# A minibinder against the ATP synthase epsilon chain

The target was the ATP synthase epsilon chain from Candidatus Pelagibacterales.

Target sequence: MEDNFKLEIISPEKIIFSDDCTMVTLPSYEGDMSLLKHHISIITFLRPGIIKIQKNNGNFEEFLVQDGTVEYFNDSLVVLSSSVINIKNVLKEFLDNLNKDTQNRLMDKDISDHDRYTLNHKLEVIKEIRV

Starting binder: NNFFILGGFDPEFLEEFLKGFIKILNELIKDAEKDEKLSEKEKKKKKAKLKAKLKIVERILKRLEKAIKKLKKQ

The two are predicted to dock like this:
């Protein structure tokens, strides 16, 4: 009896990740949320952060996301995002550009409180990534 | 089965995201149909993959819309 569930990370152009997992940690707006098999059905939105995947063999995968929608239903987890990248493929140049773009957006005084929170949190995430 | 929508954000934000995702998928399907550099076999395969993803997103959107209706009638 395996305590795993299916995870798919899907962009419009391709399937980014598809495998069975034992635990997935998601960056939700209420904080990091860990999902295991038999979790209740949810749908939510991701804040900027790291998706952390624990596979059955003890290996981990990590993906950087900026936004996305998540559904967990019948032991299947689907992540929909245009902004997902495997953390091992993240270069310093990418983070520097993302940091600069984020800071420029924060200079706009007309952004909503929600967008201001999201952009500030994205800066925190960028600072924690070691490349 | 009922969904729990987590977080304190506007559920319609999720709805707009999913509709945008669907719009992009539909554009990609049309682009594949018109891509003169693909064989007919390659077009059919590419469209099938995109349509399978479209079905997934549309199913999620349908479930979300039902959950939003329940919240508004609360």
């Amino acid at each position: 009896m395996e305590d795993n569930f299916k995870l798919e990370i899907i962009s419009p152009e391709k399937i980014i990740f598809s495998d069975d997992c034992t635990m997935v940690t998601l960056p939700s707006y209420e904080g990091d949320m860990s999902l295991l098999k038999h979790h209740i059905s949810i749908i939510t939105f991701l804040r900027p952060g790291i998706i952390k995947i624990q596979k059955n063999n003890g290996n981990f995968e990590e993906f950087l996301v900026q936004d996305g929608t998540v559904e967990y239903f019948n032991d299947s987890l689907v992540v929909l995002s245009s902004s997902v990248i495997n953390i091992k493929n993240v270069l310093k140049e990418f983070l520097d550009n993302l940091n600069k773009d984020t800071q420029n957006r924060l200079m706009d005084k007309d952004i909503s409180d929600h967008d201001r929170y999201t952009l500030n949190h994205k800066l925190e995430v960028i600072k924690e990534i070691r490349v | 089965n009922n969904f729990f929508i987590l977080g304190g954000f506007d559920p319609e934000f999720l709805e707009e995201f999913l509709k945008g995702f669907i719009k992009i998928l539909n554009e990609l399907i049309k682009d594949a149909e018109k891509d003169e550099k693909l064989s007919e076999k390659e077009k059919k395969k590419k469209k099938a993959k995109l349509k399978a993803k479209l079905k997934i997103v549309e199913r999620i959107l349908k479930r979300l819309e039902k959950a939003i209706k329940k919240l508004k009638k609360q």

All structures and binding outcomes described here were computed from models of the complex, not measured.

## Helix 2 and the N-terminal loop

The first candidate made the swap E58Q in the binder's helix 2, where the glutamate had no lasting contact with the target. The variant was predicted to keep about the same affinity. The glutamine made no stable contact either, which probably explains the indifference, and the starting sequence remained the working design.

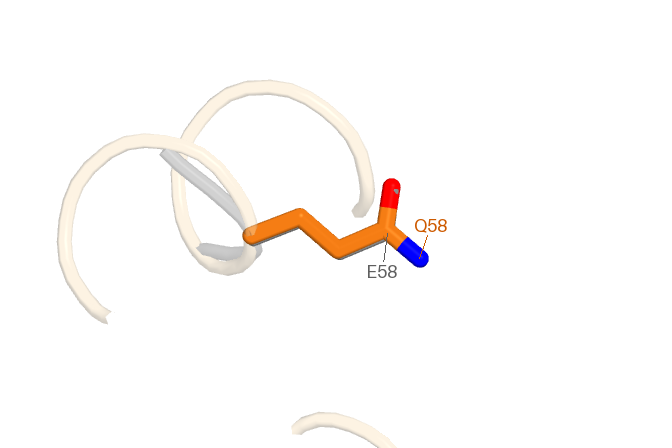
E58Q, with the old side chain gray and the new one orange; target residues, blue in other close-ups, are too distant to appear. Throughout, dashed lines are the polar contacts of just the one model drawn; only those that persist from model to model count as bonds in the text.

L6K changed a binder loop leucine that lay against target M33 and hydrogen-bonded through its backbone to I43 and T44. The modelled effect on complex formation was negligible, and the swap was not kept. Lysine preserved those contacts and added a salt bridge to target E30, perhaps too exposed to water to contribute much.

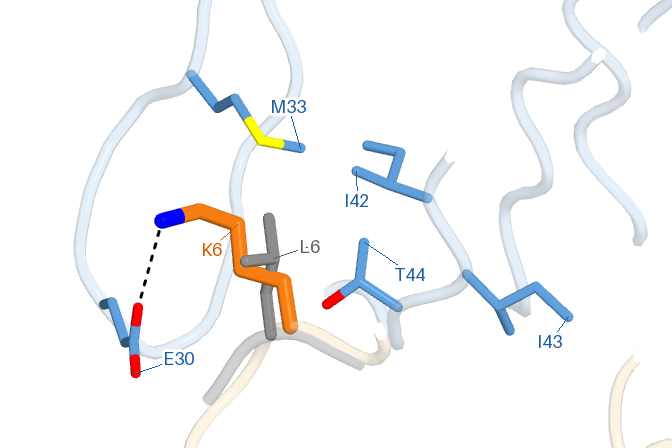
L6K beside target E30, M33, I43 and T44.

V57F replaced a helix 2 valine resting on target L80. This binder was predicted to fall far short of the working design. The ring reached target I10 as well as L80, but binder F17, F21 and L28 lost their respective contacts with target L80, S11 and E13. The extra bulk probably disturbed the seating of helix 1.

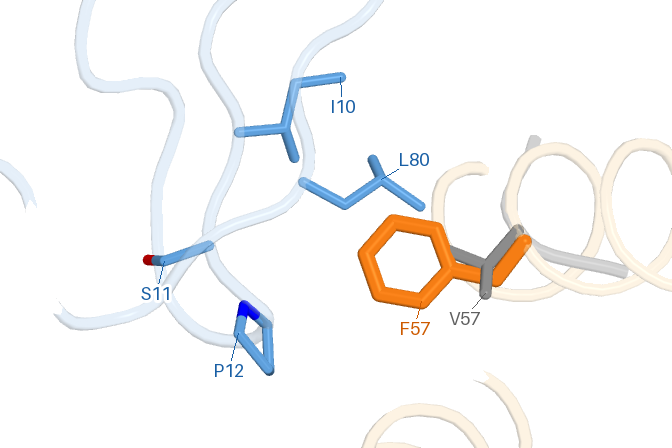
V57F with target I10, S11, P12 and L80.

## Helix 1 and the loop before it

L18A and L25I came together in helix 1, where L18 touched target T69 and L25 touched target P12. The variant was expected to lose a great deal of affinity. Alanine no longer reached T69, while isoleucine stayed on P12. Lost packing or a β-branched residue in the helix could have been responsible, but the two swaps were never separated.

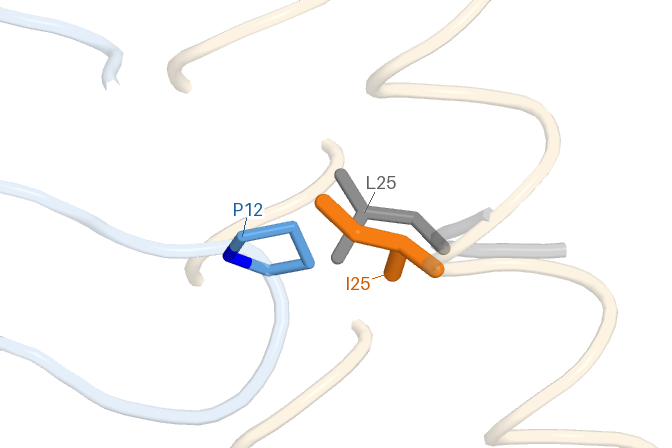
L25I against target P12.

The next candidate combined F9Y and F21K. Binder F9 lay on target T44 and F45, while F21 sat among target I10, S11, P12, L80 and S81. The computed consequence was a large loss, and the binder could no longer be placed reliably on the target. Burying a charge in the largely nonpolar site of F21 was a plausible cause, though this pair alone could not establish it.

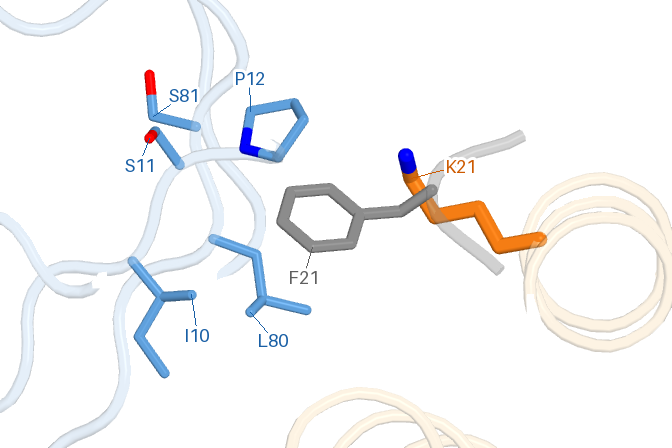
F21K with target I10, S11, P12, L80 and S81.

I5V and F17Y changed a loop residue that only grazed target I43 and a helix 1 ring that covered target F45, G68, T69 and L80. This binder roughly matched the working design in predicted affinity, and neither swap was retained. V5 touched target I40 and paired its backbone with S41 and I43. Y17 hydrogen-bonded to target D67 but left T69 and L80, so gains and losses may have cancelled.

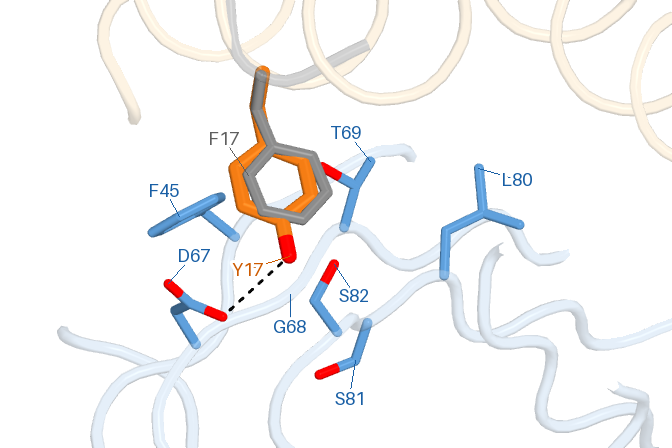
F17Y among target F45, D67, G68, T69 and L80.

## The N-terminus and the patch around target P12

F3L altered a binder loop residue that contacted target S41, I42, I43, E71 and F73. The variant was predicted to gain affinity and became the working design. Leucine held S41, I42 and I43 while giving up E71 and F73. Binder N1 now hydrogen-bonded to target S41 and N74, and binder I5 settled onto I43. The smaller side chain seemingly let the whole N-terminus fit more closely.

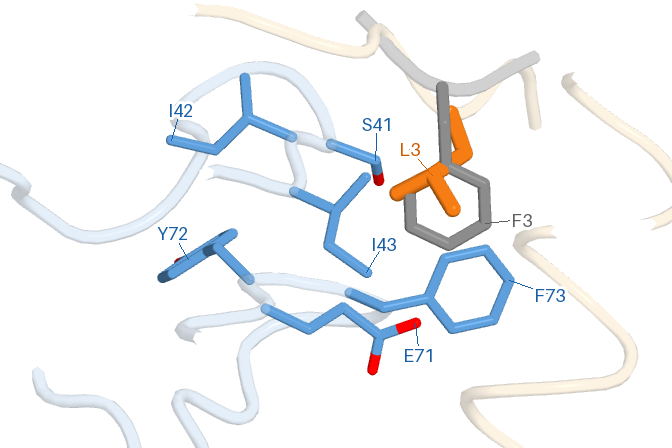
F3L with target S41, I42, I43, E71 and F73.

On that background came F13E and K53M. Binder F13 touched target F45, while K53 lay on target I10 and hydrogen-bonded to the backbone of S11, P12 and E13. The predicted result for complex formation was a gain, and both swaps joined F3L in the working design.

The new glutamate still touched F45, and methionine traded the hydrogen bonds for packing against target I10, K14 and I15. Elsewhere, binder L6 shifted from target I42 to M33, and L18 left target T69. Methionine may have suited the two isoleucines without the cost of desolvating a charge, but neither swap was tested alone.

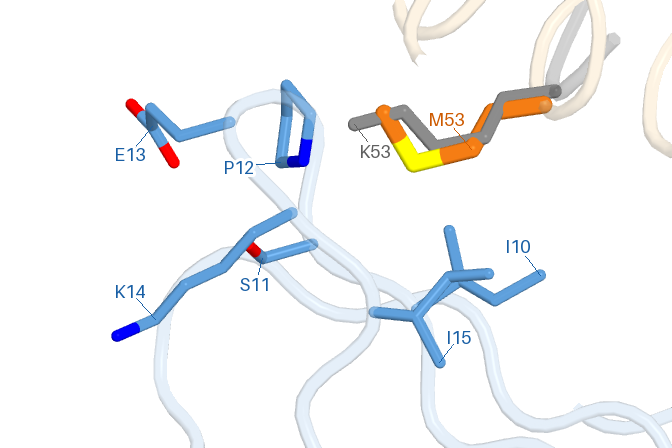
K53M beside target I10 through I15.

## The loop and the strands around target E71 and V78

L6F was paired with R63Y. Binder L6 touched target M33 and made backbone hydrogen bonds to I43 and T44, while R63, in helix 2, formed a salt bridge with target E71 and leaned on F73. This binder was predicted to underperform the working design by a wide margin.

F6 kept only the T44 bond and Y63 only the F73 contact. Binder R59 took over the bridge to E71, but N1 lost its hold on target S41, F73 and N74. Either swap could have loosened the loop.

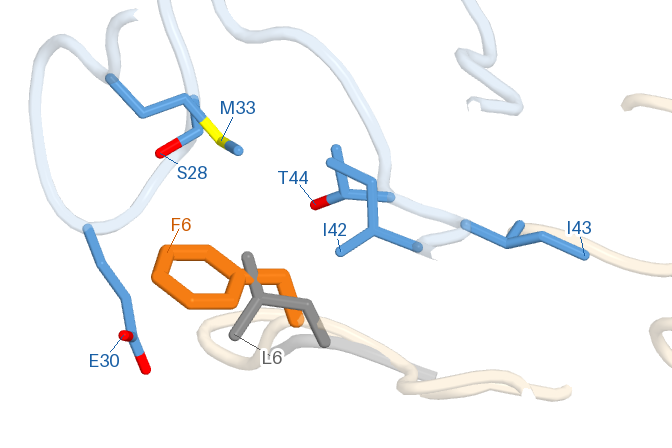
L6F with target E30, M33, I42, I43 and T44.

F9Y was then tried alone, on the binder ring lying against target T44 and F45. Predicted affinity held about level, so F9 stayed. Tyrosine remained on F45 and hydrogen-bonded to T44. Although the background had changed, this tolerance pointed to F21K as the likely cause of the earlier pair's loss.

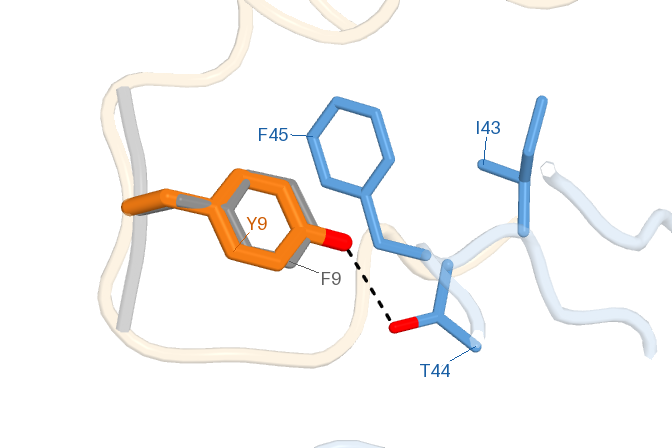
F9Y beside target I43, T44 and F45.

I56S shortened a helix 2 residue that touched target I10 and V78. It made little difference to modelled binding and was not adopted. Serine had no persistent target contact, suggesting that the isoleucine's packing was dispensable.

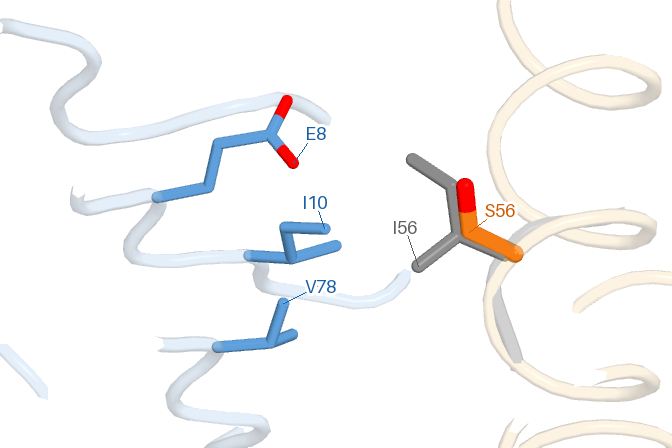
I56S near target E8, I10 and V78.

F4L and R63K followed. Binder F4 rested on target I40 and paired its backbone with S41 and I43, while R63 engaged target E71 and F73. In the prediction, this binder fell far behind the working design. The backbone pairing and salt bridge survived, but these residues no longer packed against I40 and F73, and binder N1 again lost its contacts. Preserving the backbone bonds and the charge was apparently not enough, though the blame could not be divided.

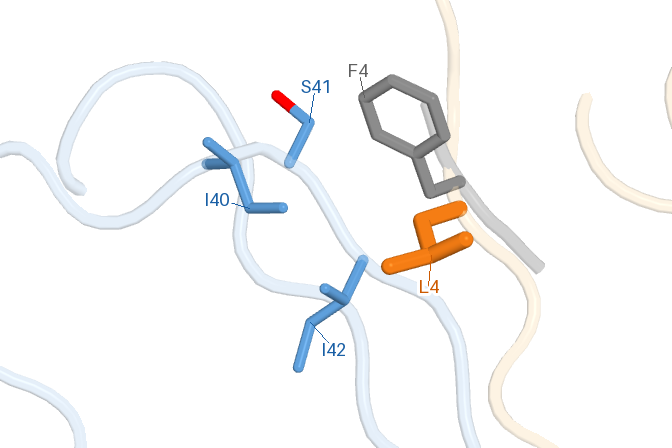
F4L with target I40, S41 and I42.

R63L changed only the arginine that bridged to target E71 and lay on F73. The variant was expected to lose much of its affinity. Leucine scarcely reached E71 and left F73. Despite a few new contacts elsewhere, binder N1 lost its hydrogen bonds to target S41 and N74, and L6 its bond to T44. Every candidate that replaced R63 lost those N1 bonds, suggesting that the arginine also helped to seat the N-terminus.

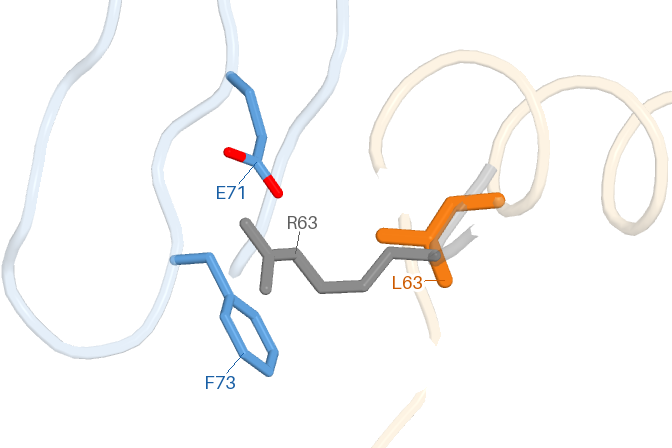
R63L facing target E71 and F73.

I56T returned to the binder isoleucine over target I10 and V78. The computed effect on binding was negligible, and I56 was retained. Threonine touched only V78. Together with the serine result, this suggested that the position tolerated small polar side chains.

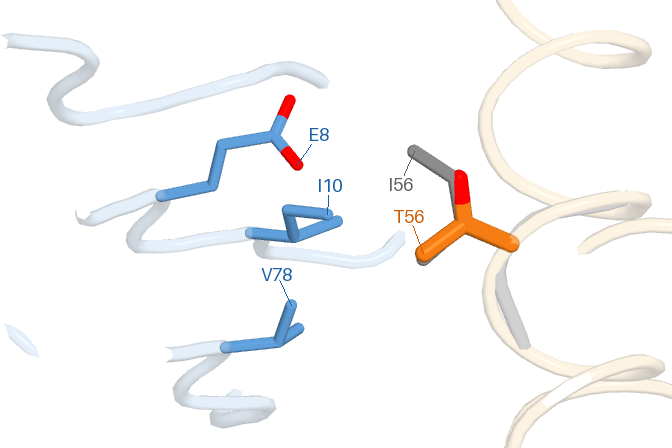
I56T near target E8, I10 and V78.

## Helix 1 and the loop near target I40 and E30

F4Y and F21L changed the binder rings lying on target I40 and among target I10, S11, P12, L80 and S81, respectively. This candidate was predicted to bind less well than the working design. Y4 kept the contacts of F4, whereas L21 reached only P12 and L80. Binder F17 also left target L80, and L28 left target E13. An underfilled site at position 21 seemed the likelier cause, although that swap was not isolated.

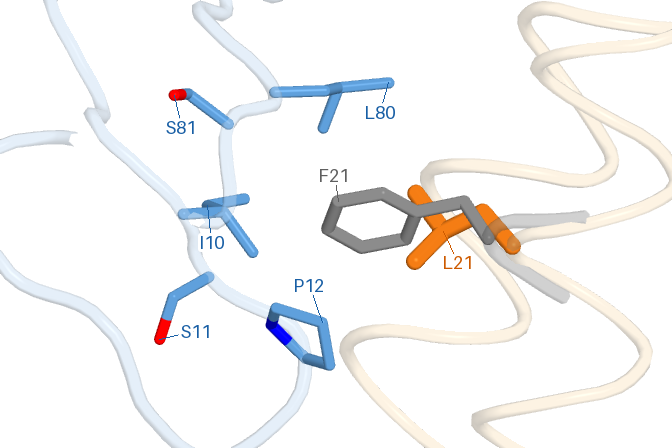
F21L among target I10, S11, P12, L80 and S81.

G8N added a side chain to a binder loop glycine that only brushed target E30. This binder was modelled as about equal to the working design, and the swap was set aside. Asparagine hardly touched E30 either, so it probably had little to contribute.

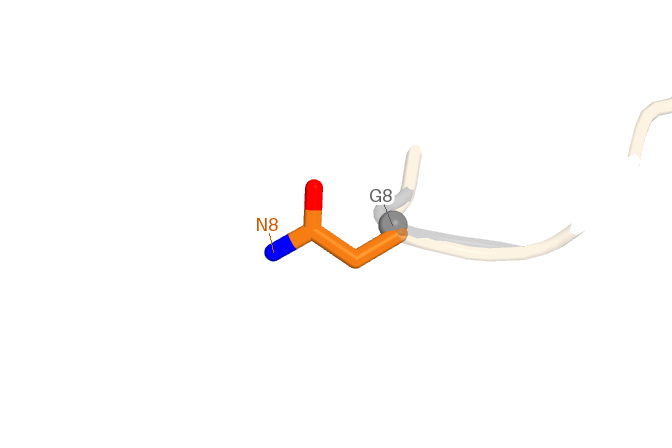
G8N, with no target residue near enough to be drawn.

## The whole interface

The best design carried F3L, F13E and K53M. It was predicted to bind far better than the starting binder, with a confidently modelled interface.

Final binder: NNLFILGGFDPEELEEFLKGFIKILNELIKDAEKDEKLSEKEKKKKKAKLKAMLKIVERILKRLEKAIKKLKKQ

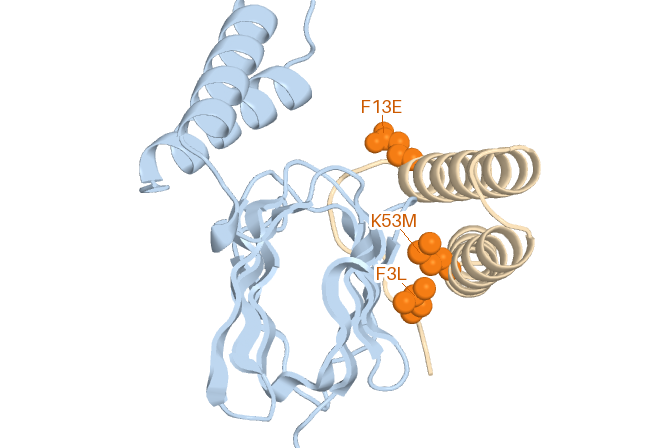
The final complex, with the target pale blue, the binder pale orange and the side chains changed by F3L, F13E and K53M as orange spheres.

The predictions favor a binder whose N-terminal loop pairs with the backbone of target S41 and I43 through positions 4 and 6. Leucine was preferred to phenylalanine at position 3, and an aromatic ring at position 4 maintained the packing on target I40. Along helix 1, they favor keeping nonpolar L14 and F17 over target F45 and T69, and a large ring at position 21 between target I10, P12 and L80. In helix 2, they favor a compact nonpolar residue at 57 and arginine at 63, which engaged both target E71 and F73. Methionine at 53 and glutamate at 13 are supported only as a pair.

Binder positions 8, 9, 56 and 58 accepted the swaps tried without predicted benefit, and an added salt bridge or hydrogen bond did not guarantee a gain. The models argue against bulk at 57 and against replacing R63. Less directly, they disfavor a charged or smaller residue at 21 and the combination of L18A with L25I.